Nanobody variants against a DUF2059 domain-containing protein

Target, a DUF2059 domain-containing protein from Bacteria candidate phyla: MPTKNNDAHLDEMQEEDFLNYLLVEAGFNPEEDDFDQLKAELEPLLMDTIMTKVFEALSDSQREEVMKLFDAGKEAEALAKIEKMIPDYDNFLADVFQQFGDDYLANMELPE

Starting nanobody: QLQLQESGPGLVKPSETLSLTCTVSGGSSVTSGQAWGWIRQPPGKGLEWIGHIFFGFYTKYNPSLENRVTISVDTSKNQFSLKLSSVTAADTAVYYCARIVIGNREADHRGQGTLVTVSS

Here is the predicted structure of the unmutated complex.
Amino acid sequence: MPTKNNDAHLDEMQEEDFLNYLLVEAGFNPEEDDFDQLKAELEPLLMDTIMTKVFEALSDSQREEVMKLFDAGKEAEALAKIEKMIPDYDNFLADVFQQFGDDYLANMELPE
Amino acid sequence: QLQLQESGPGLVKPSETLSLTCTVSGGSSVTSGQAWGWIRQPPGKGLEWIGHIFFGFYTKYNPSLENRVTISVDTSKNQFSLKLSSVTAADTAVYYCARIVIGNREADHRGQGTLVTVSS
């Protein structure tokens, strides 16, 4: 098999580690708080932020193509297509995560 | 075992950019699920957290420095770096690279430190 796939698995692990980091930075304690539930609440907010930024970056025809894939239930294919459509996708995504994390932590009472 | 080693010039002119590199060996990757960062100790003063980078991309900086500081990684060399721009004599300090404990800004592992003097 080509170099596929552990990339999709690794991306999920990176997101999960990022959400754990945000929760600890916000003052939650993995030994006392339900991190699985907290991440389940936070993950949709992160995805909404990612998709908002992606759709802002895409052209009208690119948005239409991606929406057809989502409407057909082909989420993995849609995400893979987005990655090809956006130049320098790794840095784009890193910037989105940066903004999301900064906004989240600013809304929590977190010591400097 | 985890080892951190600072490198870079020990003398920087005022208004220029201080640039340091930390080489991480014997342990974790700079892009793993850990925070890698910089702390400093000006002469006669306590330790000051400068900032850190998490997972190779997410950065958080001390608000007093945030407009002047950049932390980045070089995954091919397993290194992370500090750039502090527009330095003044107040930036003279011993600089340590470190693994930063998430949540409290303290180091659980750090290098030996390197003195950087800002002087004409």
């Amino acid at each position: 098999m080509p170099t596929k796939n552990n990339d999709a698995h690794l991306d999920e692990m990176q997101e999960e580690d990022f959400l754990n980091y945000l929760l600890v930075e916000a003052g939650f304690n993995p030994e006392e708080d339900d991190f699985d539930q907290l991440k389940a609440e936070l993950e949709p907010l992160l995805m909404d932020t990612i998709m908002t930024k992606v759709f802002e970056a895409l052209s009208d025809s690119q948005r239409e193509e991606v929406m057809k894939l989502f409407d057909a239930g082909k989420e993995a294919e849609a995400l893979a297509k987005i990655e090809k459509m956006i130049p320098d996708y790794d840095n784009f995504l890193a910037d989105v995560f940066q903004q999301f994390g900064d906004d989240y932590l600013a809304n929590m009472e977190l010591p400097e | 075992q985890l080892q951190l080693q600072e490198s870079g010039p020990g003398l920087v002119k005022p208004s220029e950019t201080l640039s340091l590199t930390c080489t991480v060996s014997g342990g974790s990757s700079v892009t793993s699920g850990q925070a890698w960062g910089w702390i400093r100790q000006p002469p006669g003063k306590g330790l000051e957290w400068i900032g850190h980078i998490f997972f190779g991309f997410y950065t958080k900086y001390n608000p007093s420095l945030e407009n002047r500081v950049t932390i980045s990684v070089d995954t091919s060399k397993n290194q992370f770096s500090l750039k502090l721009s527009s330095v003044t004599a107040a930036d003279t300090a011993v600089y340590y690279c470190a693994r930063i404990v998430i949540g409290n800004r303290e180091a659980d592992h750090r290098g030996q430190g390197t003195l950087v003097t800002v002087s004409s």

The site is helical. The nanobody's CDR2 meets target residues from Gln14 to Tyr21 and from Ala94 to Leu105, while CDR3 reaches target Tyr21, Val24 and Glu25. All structures and binding outcomes here come from computation, not experiment. Numbering is sequential along each chain, and every edit is to the nanobody. Each variant is built on, and compared with, the best design so far.

1. p.Phe54Ala + p.Phe57Val. Phe54 lies against target Asp17 and Tyr21, and Phe57 against target Ala94 and Phe97. The pair is predicted to be damaging. No reliable pose emerges; the smaller side chains probably leave gaps where the rings sat.

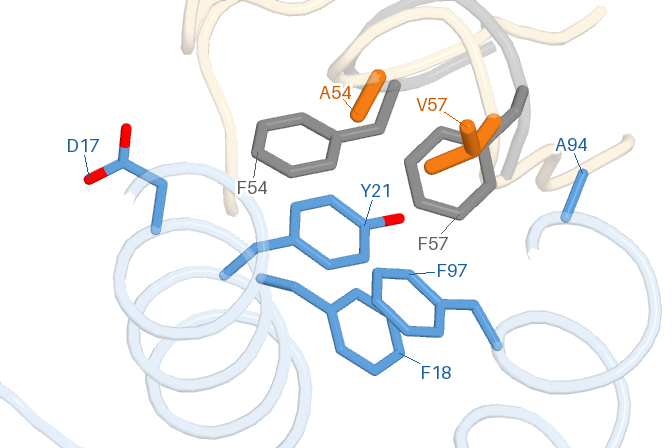
Edits p.Phe54Ala + p.Phe57Val, with old side chains gray, new ones orange, and target Asp17, Tyr21, Ala94 and Phe97 blue. Only one of the repeated predictions is pictured each time, with dashes for its possible hydrogen bonds; only those that persist from model to model count as bonds in the text.

2. p.Phe54Met + p.Tyr58His. Phe54 touches target Asp17 and Tyr21; Tyr58 sits among target Phe18, Tyr21, Gln98 and Gly101 and hydrogen-bonds to Asp102. This variant is predicted to be severely damaging. Its placement is uncertain, and lost aromatic packing at either position could be responsible.

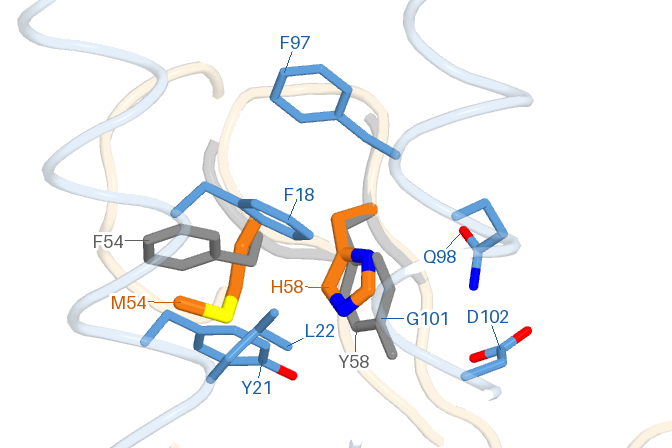
Edits p.Phe54Met + p.Tyr58His, overlaid on the earlier pose, with target Phe18, Tyr21 and Asp102.

3. p.Phe54Lys. The ring against target Asp17 and Tyr21 becomes a flexible, positive chain. Alone, this is predicted to be severely damaging. No dependable pose results, suggesting that a charge complementary to target Asp17 cannot replace the ring's packing.

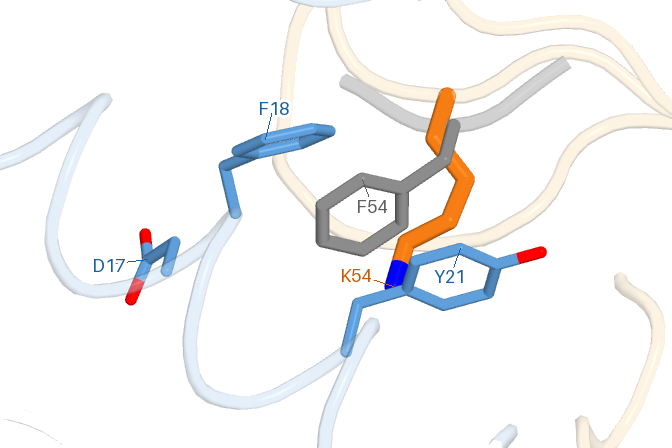
Edit p.Phe54Lys beside target Asp17, Phe18 and Tyr21.

4. p.Gly33Ala + p.Tyr58Asp. Gly33, in CDR1, has no lasting target contact, whereas Tyr58 packs broadly and bonds to target Asp102. The combination is predicted to be highly damaging. The new contacts are unresolved, but Asp58 plausibly both sacrifices packing and repels target Asp102.

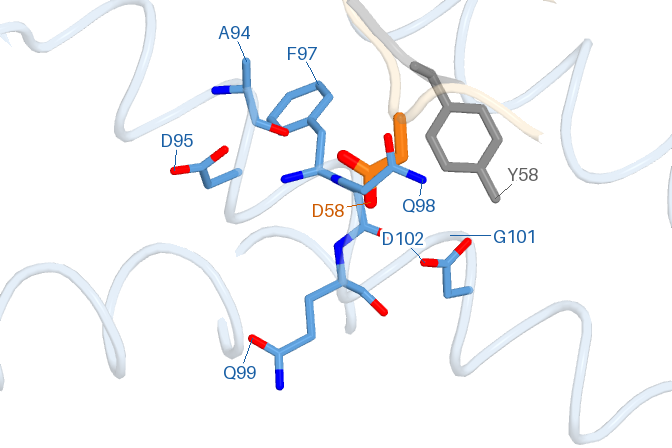
Edit p.Tyr58Asp, overlaid on the earlier pose, with target Gln98, Gly101 and Asp102.

5. p.Tyr58Trp. The phenol that touches target Phe18 and Tyr21 and bonds to Asp102 becomes an indole. The swap is predicted to be severely damaging. The nanobody cannot be placed reliably, so aromatic character seems insufficient: tyrosine's size, its hydroxyl or both probably matter.

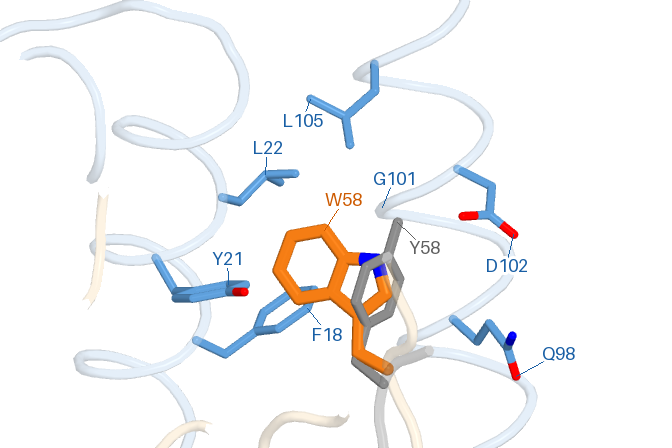
Edit p.Tyr58Trp among target Phe18, Tyr21, Gln98 and Asp102.

6. p.Phe57Arg. Phe57 covers target Ala94 and Phe97. Arginine here is predicted to be damaging. The pose is uncertain, but a charged group is likely a poorer partner for this nonpolar patch.

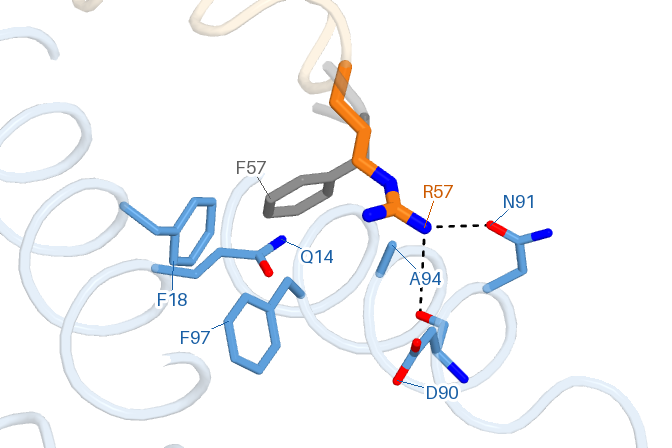
Edit p.Phe57Arg near target Asn91, Ala94 and Phe97.

7. p.Ile102Leu + p.Gly103Arg. In CDR3, Ile102 rests on target Tyr21, Val24 and Glu25, and the Gly103 backbone hydrogen-bonds to that glutamate. Together the edits are predicted to be highly damaging. No convincing complex forms; arginine may crowd the loop, though leucine could also contribute.

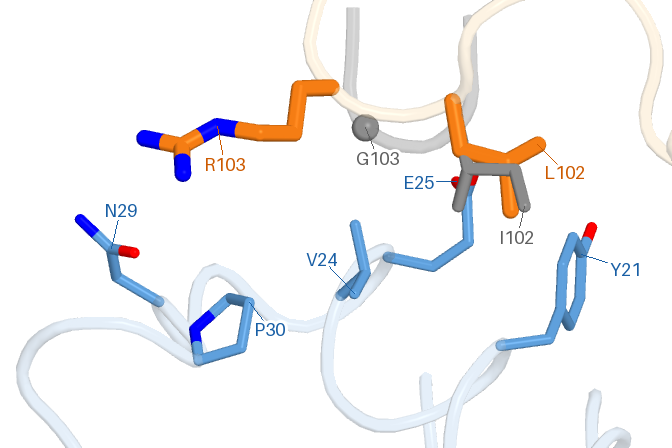
Edits p.Ile102Leu + p.Gly103Arg with target Tyr21, Val24 and Glu25.

8. p.Thr31Asp + p.Gly33Asp. Neither original CDR1 residue touches the target consistently. The variant is predicted to be advantageous and becomes the best design so far. Asp31 still has no stable contact, while Asp33 lies against target Asp17, bringing like charges together. These contacts do not readily explain the gain, and neither edit can be credited alone.

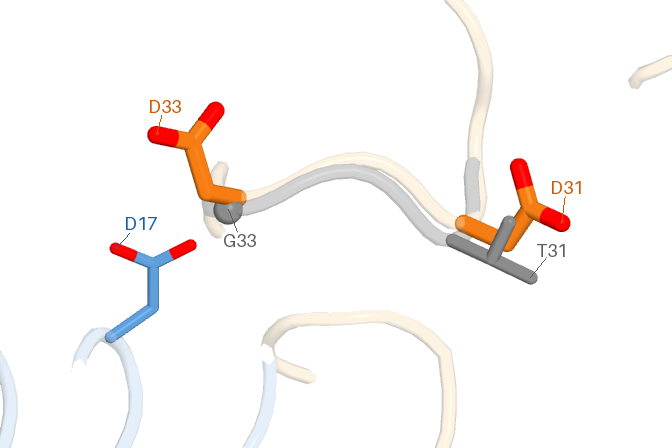
Edits p.Thr31Asp + p.Gly33Asp with target Asp17.

9. p.Lys60Arg + p.Arg105His. Binder Lys60 touches target Leu105, and binder Arg105 forms a salt bridge with target Glu25. This pair is predicted to be advantageous, and both edits are kept. Arg60 retains the leucine contact and adds salt bridges to target Glu25 and Glu109, while binder His105 hydrogen-bonds to Glu25. Arginine's broad charged tip may reach these acids better than lysine does, although the histidine may share the credit.

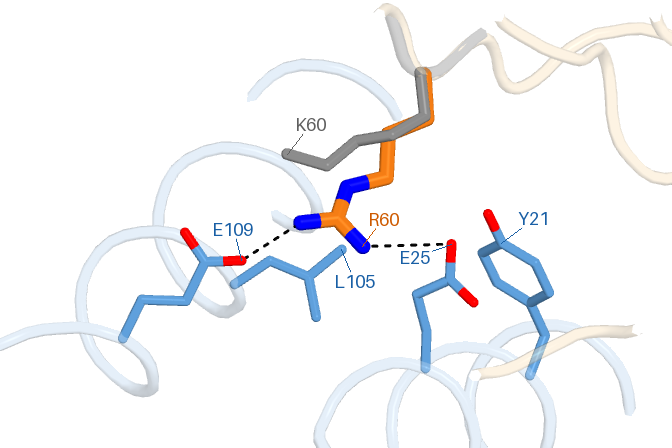
Edit p.Lys60Arg with target Glu25, Leu105 and Glu109.

10. p.Gly103Phe. Gly103 bonds to target Glu25 through its backbone. Adding a ring is predicted to be severely damaging. There is no trustworthy pose; the loop probably needs glycine's small size or flexibility to approach the helix.

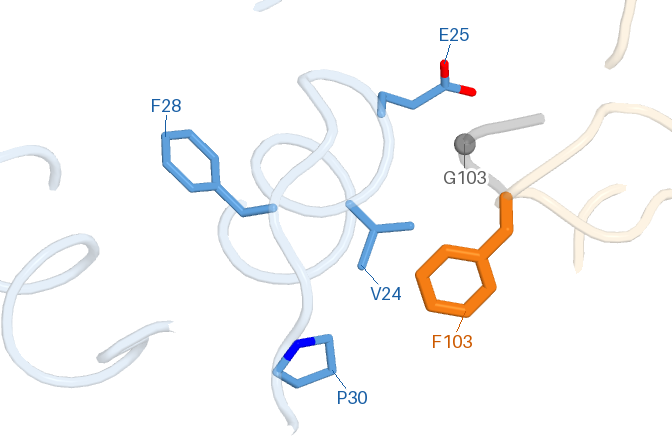
Edit p.Gly103Phe near target Val24, Glu25 and Phe28.

11. p.His52Ile + p.Phe54Trp. His52 hydrogen-bonds to target Tyr21 and Glu25, and Phe54 touches target Asp17 and Tyr21. The change is predicted to be damaging. Ile52 makes no lasting contact, Trp54 meets target Phe18, Tyr21, Leu22 and Glu25, and in the shifted pose binder Tyr58 leaves target Tyr21. The larger ring's contacts apparently do not repay the lost bonds and displacement.

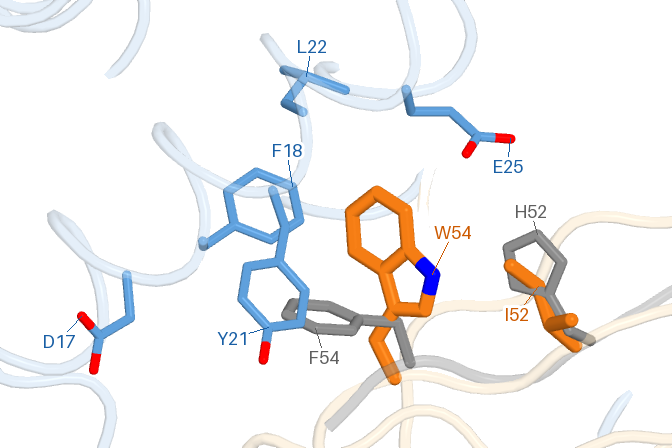
Edits p.His52Ile + p.Phe54Trp with target Phe18, Tyr21, Leu22 and Glu25.

12. p.Phe55Leu. Phe55 lies against target Gln14 and Asp17. Leucine is predicted to be advantageous and is carried forward. It keeps target Asp17 and trades Gln14 for Phe18, while binder Asp33 and His52 gain packing against target Asp17 and Tyr21, respectively. The smaller side chain finds a nonpolar partner and may let its neighbours settle closer.

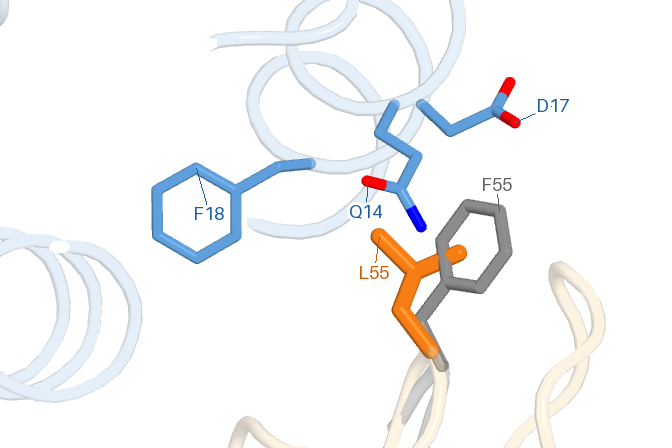
Edit p.Phe55Leu beside target Gln14, Asp17 and Phe18.

13. p.Phe57Arg + p.Gly103Arg. Phe57 covers target Ala94 and Phe97; Gly103 makes its backbone bond to target Glu25. The two arginines are predicted to be severely damaging. Arg57 keeps target Ala94, bonds to the Asn91 backbone and pairs with Asp95, but loses Phe97. Arg103 only grazes target Val24, and binder Asp33 and Phe54 leave target Asp17. Since p.Phe57Arg alone costs less in variant 6, replacing the glycine probably adds to the harm.

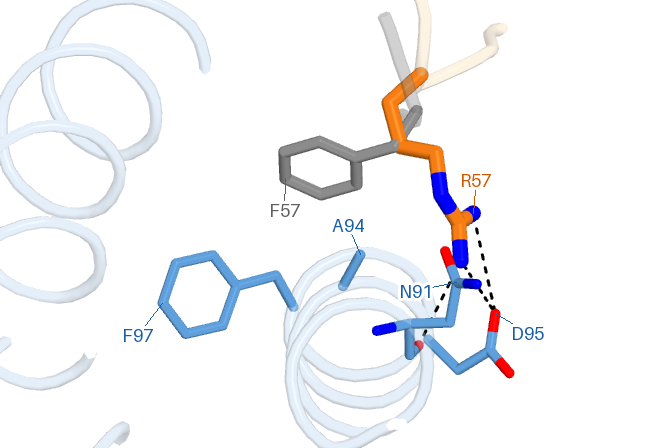
Edit p.Phe57Arg with target Asn91, Ala94, Asp95 and Phe97.

14. p.Asp33Gly + p.Phe57Arg. Asp33 touches the like-charged target Asp17, and Phe57 rests on target Ala94 and Phe97. This variant is predicted to be damaging. Gly33 loses its contact, while Arg57 touches target Ala94 and pairs with Asp95. The pose moves, taking binder Phe54 off target Asp17 and binder Leu55 off target Asp17 and Phe18. Better charge matching seemingly fails to offset the lost packing.

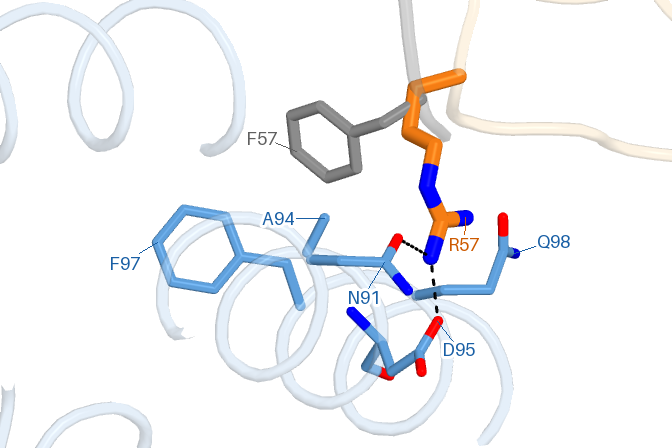
Edit p.Phe57Arg with target Ala94, Asp95, Phe97 and Gln98.

15. p.Phe54Arg + p.Tyr58Asn. Phe54 touches target Asp17 and Tyr21. Tyr58 by now contacts target Phe18, Tyr21, Leu22, Phe97 and Gln98, with hydrogen bonds to Gly101 and Asp102. Replacing both is predicted to be highly damaging. No credible pose remains, likely because polar side chains cannot reproduce the rings' fit.

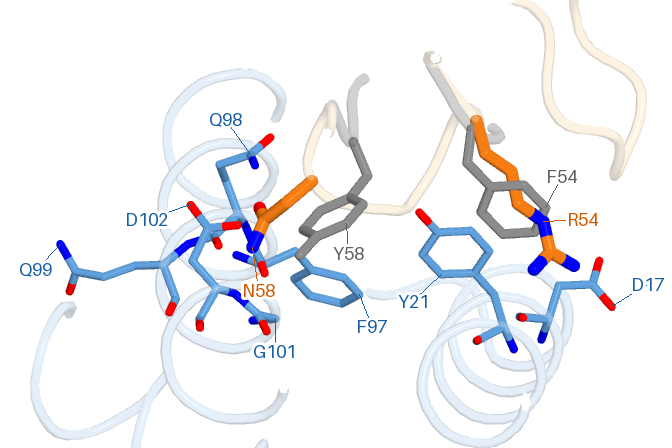
Edits p.Phe54Arg + p.Tyr58Asn, overlaid on the earlier pose, with target Asp17, Tyr21 and Asp102.

16. p.His52Met + p.Arg60Leu. His52 touches and hydrogen-bonds to target Tyr21; Arg60 pairs with target Glu25 and leans on Leu105. The nonpolar replacements are predicted to be damaging. Met52 and Leu60 merely pack against target Tyr21 and Glu25, respectively, and binder Tyr58 loses target Phe97. The missing hydrogen bond and salt bridge are plausible causes.

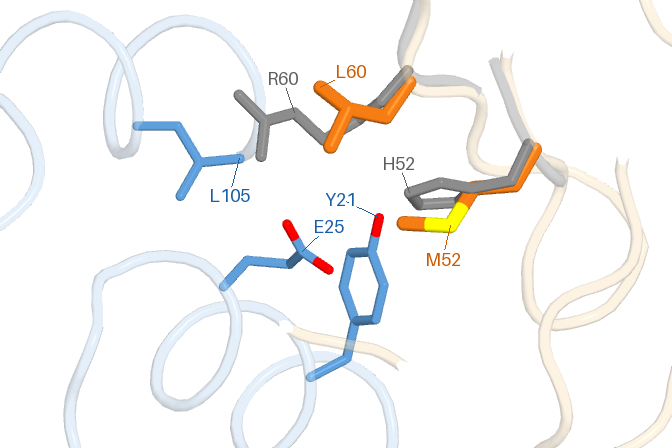
Edits p.His52Met + p.Arg60Leu with target Tyr21, Glu25 and Leu105.

17. p.Ile102Leu + p.Gly103Ala. Ile102 touches target Tyr21, Val24 and Glu25, and the Gly103 backbone bonds to the same glutamate. The pair is predicted to be damaging. Leu102 keeps the same partners, but Ala103 loses the bond and just brushes target Val24. That loss is the likelier cause, and the milder result than in variant 7 fits a penalty that grows with bulk at position 103.

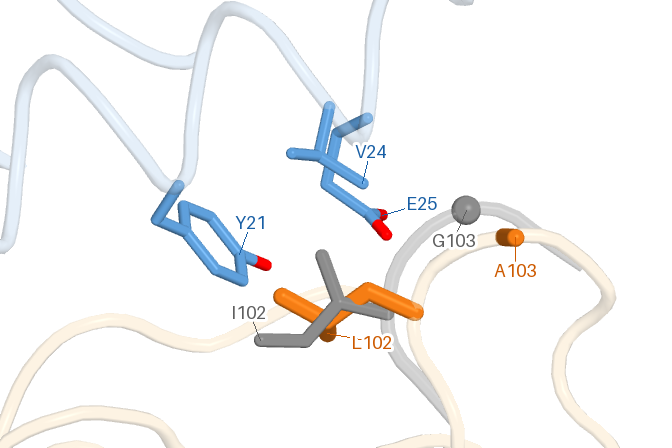
Edits p.Ile102Leu + p.Gly103Ala beside target Tyr21, Val24 and Glu25.

18. p.Arg60Gln. Arg60 forms a salt bridge with target Glu25 and contacts target Leu105. Glutamine is predicted to be severely damaging. The pose is unresolved, but losing the positive charge probably matters. Leucine, also neutral, may soften that loss in variant 16 through nonpolar packing, though the accompanying edit clouds the comparison.

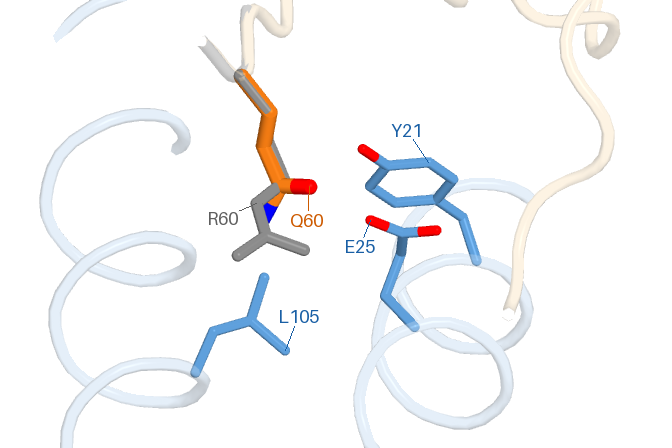
Edit p.Arg60Gln, overlaid on the earlier pose, with target Tyr21, Glu25 and Leu105.

The best design overall is variant 12, carrying p.Thr31Asp + p.Gly33Asp + p.Phe55Leu + p.Lys60Arg + p.Arg105His. Together these edits are predicted to be strongly advantageous over the start, and the interface is modelled with confidence.

Final nanobody: QLQLQESGPGLVKPSETLSLTCTVSGGSSVDSDQAWGWIRQPPGKGLEWIGHIFLGFYTRYNPSLENRVTISVDTSKNQFSLKLSSVTAADTAVYYCARIVIGNHEADHRGQGTLVTVSS

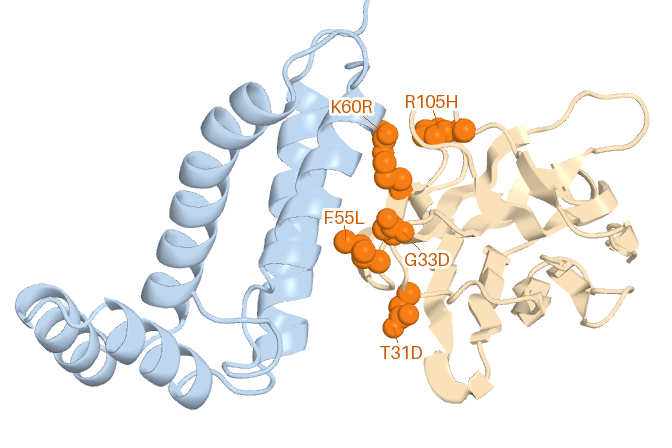
The whole final complex, with the target pale blue, the nanobody pale orange and side chains that differ from the start as orange spheres.

The predictions favor a binder whose CDR2 fits closely around target Phe18, Tyr21 and Phe97. On the binder, that means Tyr58 for packing and hydrogen bonding to target Asp102, phenylalanines at 54 and 57, and the smaller leucine at 55. Polar contacts complete the fit: binder His52 bonds to target Tyr21, the untested binder Thr59 bonds to target Gln98, and binder Arg60, His105 and the Gly103 backbone converge on target Glu25. Binder Ile102 supplies nonpolar packing nearby. The CDR1 aspartates are favored as a pair, for unclear reasons.

The predictions disfavor replacing binder Tyr58, even with another aromatic, adding a side chain at 103, neutralizing position 60, or exchanging the rings at 54 and 57 for positive charges. Although the site is acidic, a salt bridge appears worthwhile only where the existing packing survives.